Client: The target, the Actinomycetes head-to-tail stopper, presents strands on which hydrophobic side chains lie among charged and polar ones. How can a nanobody cover the former without leaving the latter unpaired?

Target sequence: MDYSSIYGLEGVYLEDSYVLSILETPGRFVFVLDAVLTPEHSQYRPPRPGEQYCYEQAHLDFEEVTEICWLRKVFSESRDATGSVDLGNIDTLTSNGNRYTITGDWGEVEVLSSKRPRFRLQGP

Starting nanobody: QLQLVESGGGLVQAGGSMRLSCAASGTISNALLGWHRQAPGKQRELVAKIYTDVSFADDSVKGRFTISRDNTKNTVYLQMNSLKVEDTAVYYCAAVLAGGERDVYWGQGTQVTVSS

In silico complex, binder last:
């Protein structure tokens, strides 16, 4: 099941959203995004001049995480002299029960969680 | 256009503590914030980063250094405890603001020197 059928991700286009950082802590796995909203999203606005899409700062937050398994990890936090803005996009996000598989140029990770991930715009 | 200014560096004996501050010229509430360091002759490396209430610290400093933020003061902090000589470096504050350019903003750095 791909992310288009995951409740809470309507109007979010992850394939052209930029991953700014990935944060792992006990029980949490977080993608920090410059996210693409589509017109179906309630917070959609027309793209700014010079932008192809409506970009908004957001994060995709996996909570109650019991396991994180990196199948492939292409970046290194300890060597990132630029602060991690070149991670790319989220190419796929699929689920099978409580197992979420997320892929992109930065790698491929499986995240086990009993909760669906939450997409959150970073408001005031 | 965001400007970052580090402060709090200096000379400290091994085993001591020091707190670095980074003042931002604008709001950082929506920013990915980080501290990096560069020792002489080495590449700049990530020390810690924070986004909202989630933080990460590099294994070399985990348990000793803590990143935090005060959004009302537009300031990010690095609390450094149990300092070692190998922590000697110039420490840089960094911020990533989303929207359009996805630019990384850097401070000019503050020197931390740990003597034995």
């Amino acid at each position: 099941m791909d992310y288009s059928s995951i409740y809470g991700l309507e109007g979010v286009y992850l394939e052209d959203s930029y991953v700014l950082s990935i944060l792992e802590t006990p029980g949490r796995f977080v993608f920090v995004l410059d996210a693409v909203l589509t017109p179906e999203h309630s917070q959609y606005r027309p793209p700014r001049p010079g932008e192809q899409y409506c970009y908004e700062q957001a994060h995709l937050d996996f909570e109650e995480v019991t396991e994180i398994c990196w199948l492939r990890k292409v970046f290194s936090e300890s060597r990132d002299a630029t602060g991690s803005v070149d991670l790319g996009n989220i190419d796929t996000l699929t689920s099978n029960g409580n197992r979420y598989t997320i892929t992109g140029d930065w790698g491929e990770v499986e995240v086990l969680s009993s909760k669906r991930p939450r997409f959150r715009l970073q408001g005031p | 256009q965001l400007q970052l200014v580090e402060s709090g560096g200096g000379l400290v004996q091994a085993g001591g503590s020091m707190r670095l501050s980074c003042a931002a010229s604008g709001t950082i509430s929506n920013a990915l914030l980080g501290w990096h360091r560069q020792a002489p002759g080495k590449q700049r490396e990530l020390v810690a980063k924070i986004y909202t209430d989630v933080s990460f610290a590099d294994d070399s400093v985990k348990g000793r250094f803590t990143i935090s933020r005060d959004n009302t003061k537009n300031t990010v902090y690095l609390q450094m405890n149990s300092l070692k000589v190998e922590d000697t470096a110039v420490y840089y504050c960094a911020a990533v603001l989303a929207g359009g350019e996805r630019d990384v903003y850097w401070g000019q750095g503050t020197q931390v020197t740990v003597s034995s």

Consultant: We can compare each design with the parent sequence, meaning the best so far. All structures and outcomes here are computed, with no binding measurements behind them.

Client: Does V104T in CDR3 improve binding, or is it a liability?

Consultant: Neither; it is predicted to be neutral. Valine only grazes target T82 and V85, while threonine hydrogen-bonds to the backbone of target G83. That bond may merely repay the cost of shedding water. V104 stays.

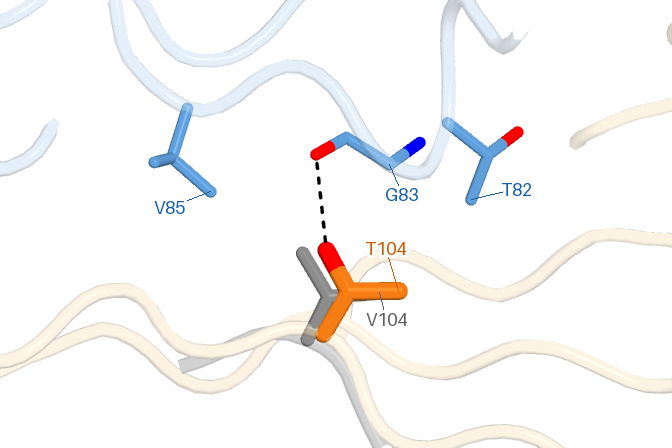
V104T beside target T82, G83 and V85, with the old side chain gray, the new one orange and target residues blue. The close-ups each come from a single predicted structure, whose polar contacts are dashed; the text follows the consensus of the predictions, so the two can differ.

Client: Does the design with N30Y and Y51W bind less well than the parent sequence?

Consultant: Yes, far less well in the prediction. In CDR1, N30 bonds through its backbone to target Q57. In CDR2, Y51 lies against target V32 and H59 and hydrogen-bonds to Q122. The variant cannot be placed reliably. Larger rings may crowd the site, but neither substitution can be blamed separately.

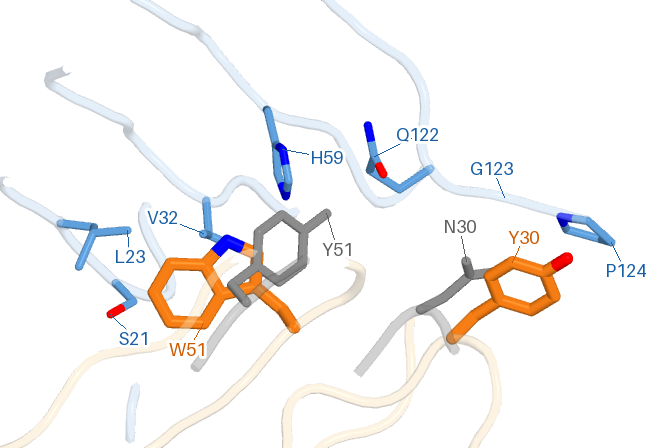
N30Y and Y51W with target V32, H59 and Q122.

Client: After V54T and R102A, does binding go down?

Consultant: Yes, predicted binding falls steeply. V54 in CDR2 touches target L23, while R102 in CDR3 covers target Y18 and L20 and forms a salt bridge with D34. The variant's placement is uncertain, but losing both nonpolar surface and a charge pair is a plausible cause.

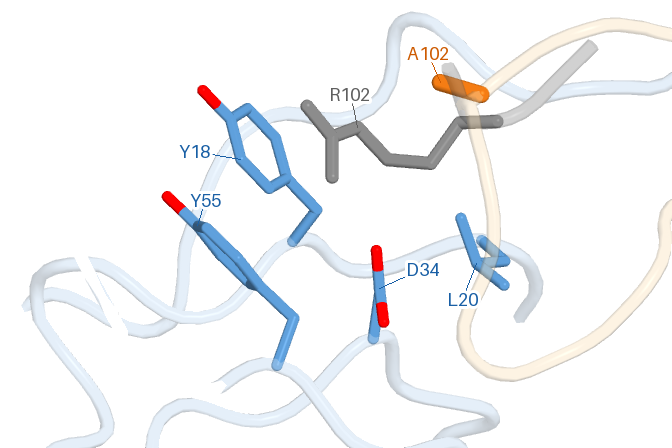
R102A laid onto the earlier design's pose, with target Y18, L20 and D34.

Client: Is binding better after S29D, or not?

Consultant: It is predicted to be about unchanged. Neither residue at this CDR1 position holds a steady contact. Elsewhere, small packing gains accompany a lost bond from binder G100 to target E51. S29 stays.

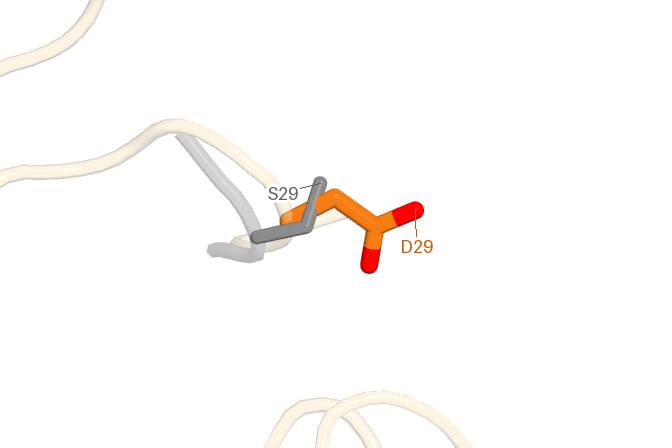
S29D, with no target residue near enough to draw.

Client: Does Y51M help binding, or is it a liability?

Consultant: It's a predicted liability. Methionine lacks the ring that meets target V32 and H59, as well as tyrosine's hydroxyl. No dependable pose emerges, but the result suggests that a flexible hydrophobic chain is not enough here.

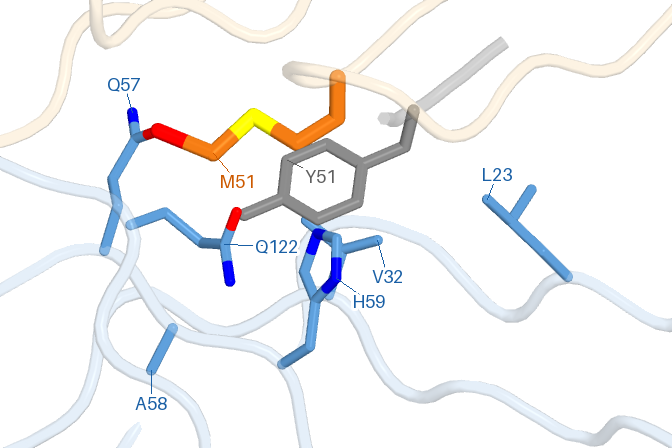
Y51M among target V32, H59 and Q122.

Client: Does the F56E design bind less well than the parent sequence?

Consultant: No, it is predicted to bind better. In CDR2, phenylalanine rests against target E77, whereas glutamate hydrogen-bonds to the backbone of target E24. An acceptor may suit this stretch of strand better than a ring. Binder S29 and Y51 also gain contacts, and F56E is carried forward.

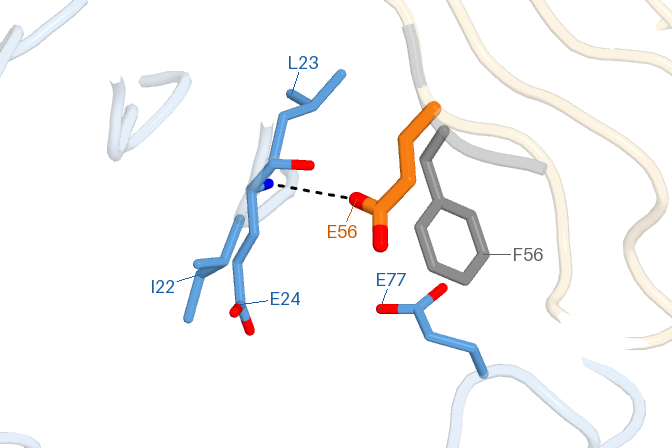
F56E with target I22, L23, E24 and E77.

Client: With D53L and E56W, does binding drop?

Consultant: Yes, it is expected to drop sharply. These CDR2 substitutions remove the carboxylates that pair with target R28 and the backbone of target E24. Hydrophobic replacements presumably cannot stand in, though the pose is unresolved and their effects cannot be separated.

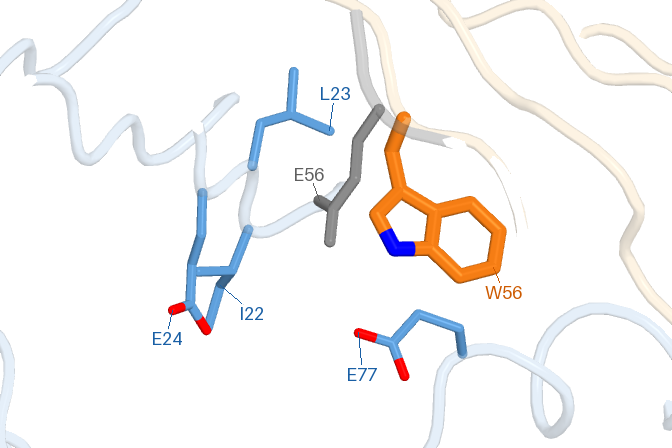
E56W near target L23, E24 and E77.

Client: Is binding better after N30I and Y51L, or not?

Consultant: No, it is modelled as far worse. In the parent sequence, N30 hydrogen-bonds to target Q57 and Q122, and Y51 to the backbone of target A58. Neither new side chain can form hydrogen bonds, and no trustworthy pose results. This fits the methionine result at position 51, although N30I may contribute.

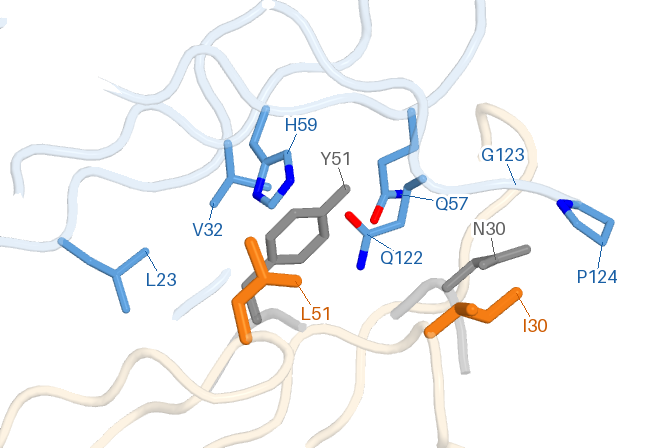
N30I and Y51L with target V32, Q57, H59 and Q122.

Client: Does T52E in CDR2 improve binding, or hurt it?

Consultant: Neither, by prediction. Threonine only brushes target H59 and Q122, while the longer glutamate hydrogen-bonds to Q122. However, binder S29 loses its bond to that residue and binder E56 nears the like charge of target E24, which may cancel the gain. The substitution is not kept.

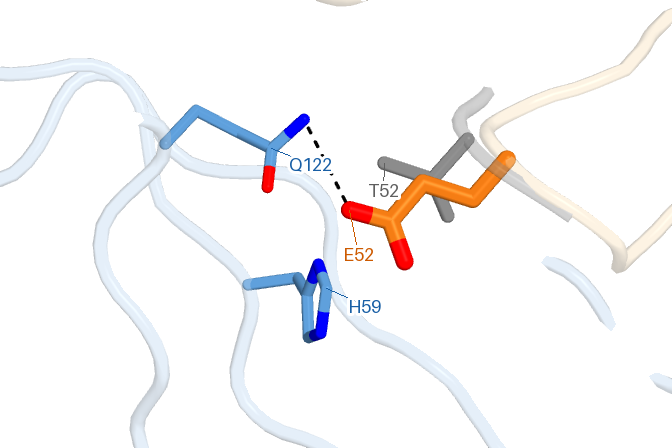
T52E beside target H59 and Q122.

Client: Does the V96M design bind less well?

Consultant: No, it is predicted to bind about as well. This CDR3 side chain switches from target V85 to L20, while binder L32 loses its contact with L20, and binder S29 and N30 lose backbone bonds. Contact seems to be redistributed without net benefit, and V96 stays.

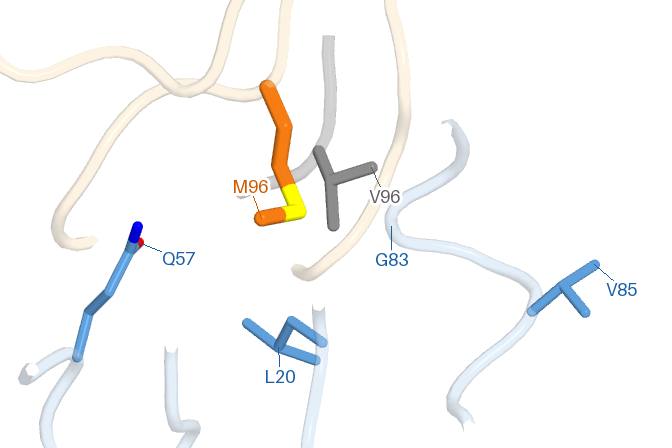
V96M with target L20, Q57, G83 and V85.

Client: After T52Q and E101D, does binding go down?

Consultant: No, predicted binding goes up instead. Q52 lies against target Q122 and hydrogen-bonds to it, while CDR3 position 101 has no steady contact before or after. A neutral amide may suit position 52, but glutamate also bonds there without benefit, and E101D could act indirectly. Both substitutions enter the parent sequence, with the credit unassigned.

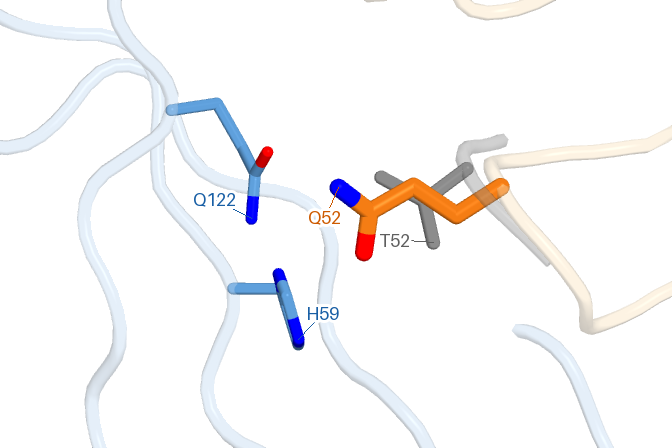
T52Q beside target H59 and Q122.

Client: Is binding better after L97Y, or not?

Consultant: No, it is computed to be worse. Leucine in CDR3 lightly touches target Q57, and tyrosine finds no lasting partner. Binder L32 and V104 lose their packing against target L20 and V85, so the ring may shift the loop unfavorably, despite a new backbone bond from binder G99 to target D34.

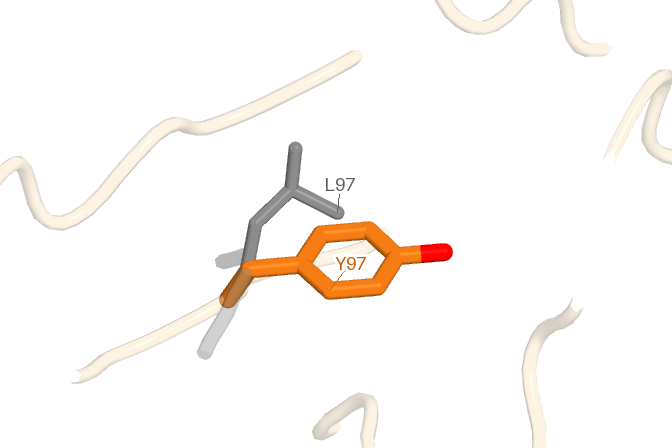
L97Y, with no target residue close enough to show.

Client: Does E56F improve binding, or is it a liability?

Consultant: It's a liability in the prediction. The restored phenylalanine only skims target L23, E24 and E77, and the bond to the E24 backbone disappears. That bond apparently outweighs any repulsion between the neighboring glutamates, so E56 stays.

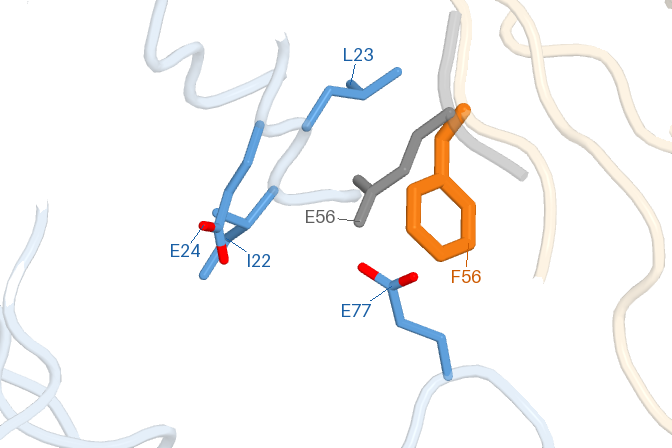
E56F with target I22, L23, E24 and E77.

Client: Does the N30W design bind less well than the parent sequence?

Consultant: No, it is expected to bind about equally. Here asparagine bonds to the backbone of target G123 and P124. Tryptophan instead leans on target Q122 and G123, with its own backbone bonded to Q57. Position 30 evidently tolerates bulk, which casts suspicion on position 51 in the earlier pairs. N30 stays.

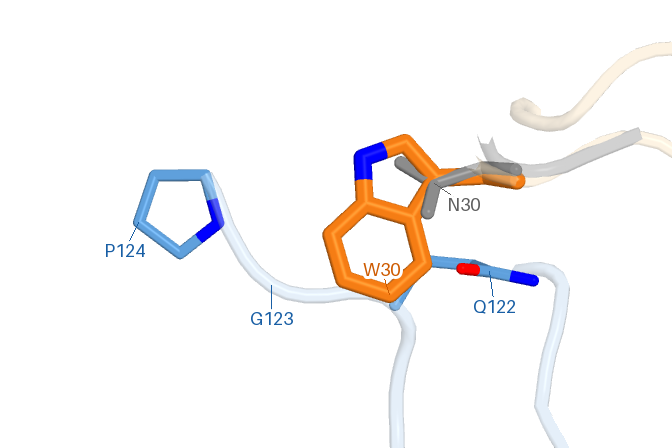
N30W near target Q122, G123 and P124.

Client: After R102E, does binding fall?

Consultant: Yes, predicted binding falls a long way. The salt bridge with target D34 becomes a meeting of like charges, and packing against target Y18 and L20 is lost. Binder V96 also leaves target V85. Arginine probably matters for both its charge and its long chain.

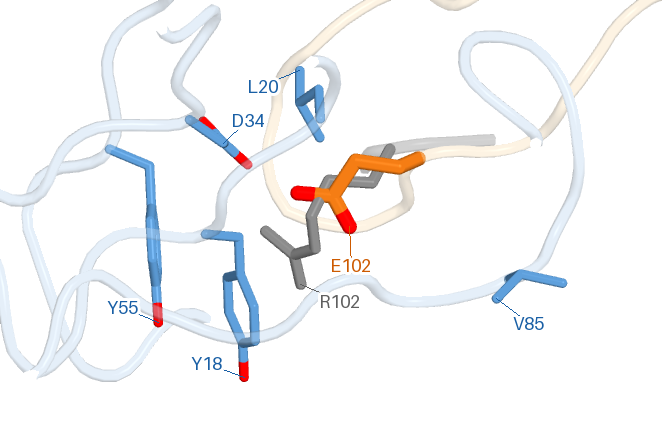
R102E among target Y18, L20, D34 and V85.

Client: Is binding better after A98G, or not?

Consultant: Better, yes, as predicted. Alanine in CDR3 rests on target Q57 and bonds to it through the backbone, while glycine makes only glancing contact. Yet the backbone of binder L97 takes over that bond, and those of G99 and G100 bond to target D34. Glycine's flexibility may let the loop settle. A98G is carried forward.

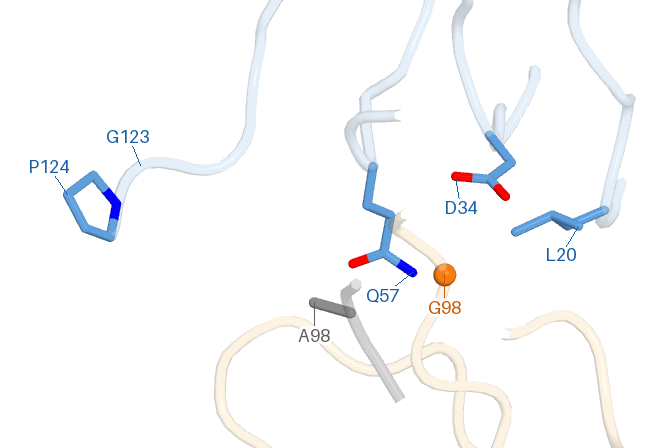
A98G with target L20, D34 and Q57.

Client: Do Q52E and G100R improve binding, or are they a liability?

Consultant: Together they are a large predicted liability. R100 in CDR3 gains salt bridges with target D34 and E51, but position 52 loses its bond to target Q122. Binder N30 and L97 also lose their bonds to target Q57, and binder L32 leaves target L20. The new charge pairs may come at the expense of the wider fit, though neither substitution is isolated here.

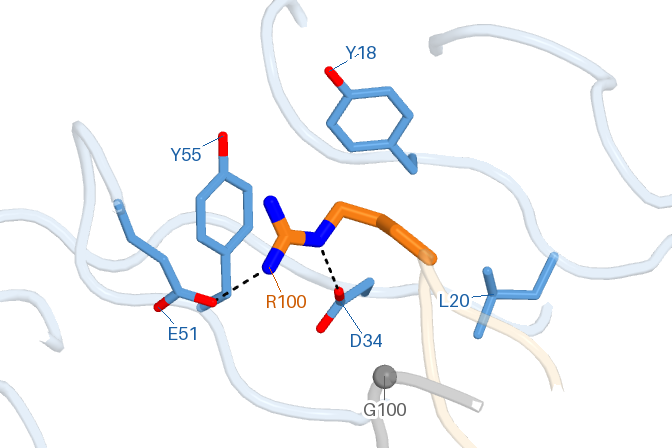
G100R, with the old binder laid onto the new pose, near target Y18, D34, E51 and Y55.

Client: Which design comes out best overall?

Consultant: The one combining T52Q, F56E, A98G and E101D. It is predicted to bind far better than the start, with a confidently modelled interface.

Its sequence: QLQLVESGGGLVQAGGSMRLSCAASGTISNALLGWHRQAPGKQRELVAKIYQDVSEADDSVKGRFTISRDNTKNTVYLQMNSLKVEDTAVYYCAAVLGGGDRDVYWGQGTQVTVSS

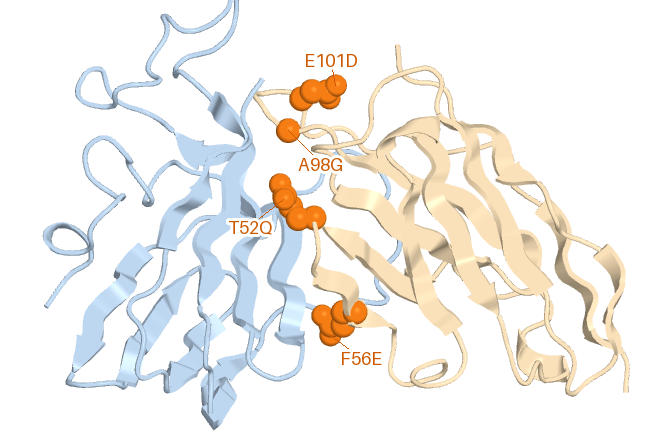
The whole final complex, with the target pale blue, the binder pale orange and side chains that differ from the start as orange spheres.

Client: What does this target want from a binder?

Consultant: The predictions favor arginine at 102, covering target Y18 and L20 while pairing with D34, and tyrosine at 51 against target V32, H59 and Q122. They favor glutamate at 56 for the target's E24 backbone, and glycine at 98, where the neighboring backbone reaches target Q57 and D34. Glutamine at 52 is supported only together with D101.

The modelled interface also uses hydrophobic L32 and V96 on target L20, V54 on target L23, and salt bridges from K49 and D53 to target E77 and R28, though their individual contributions are unknown. Binder positions 29, 30, 96 and 104 tolerate the single substitutions tried.

The predictions disfavor an acid at 102, replacing Y51, and aromatic rings at 56 or 97. They also caution against adding salt bridges when existing backbone bonds and packing are lost in exchange.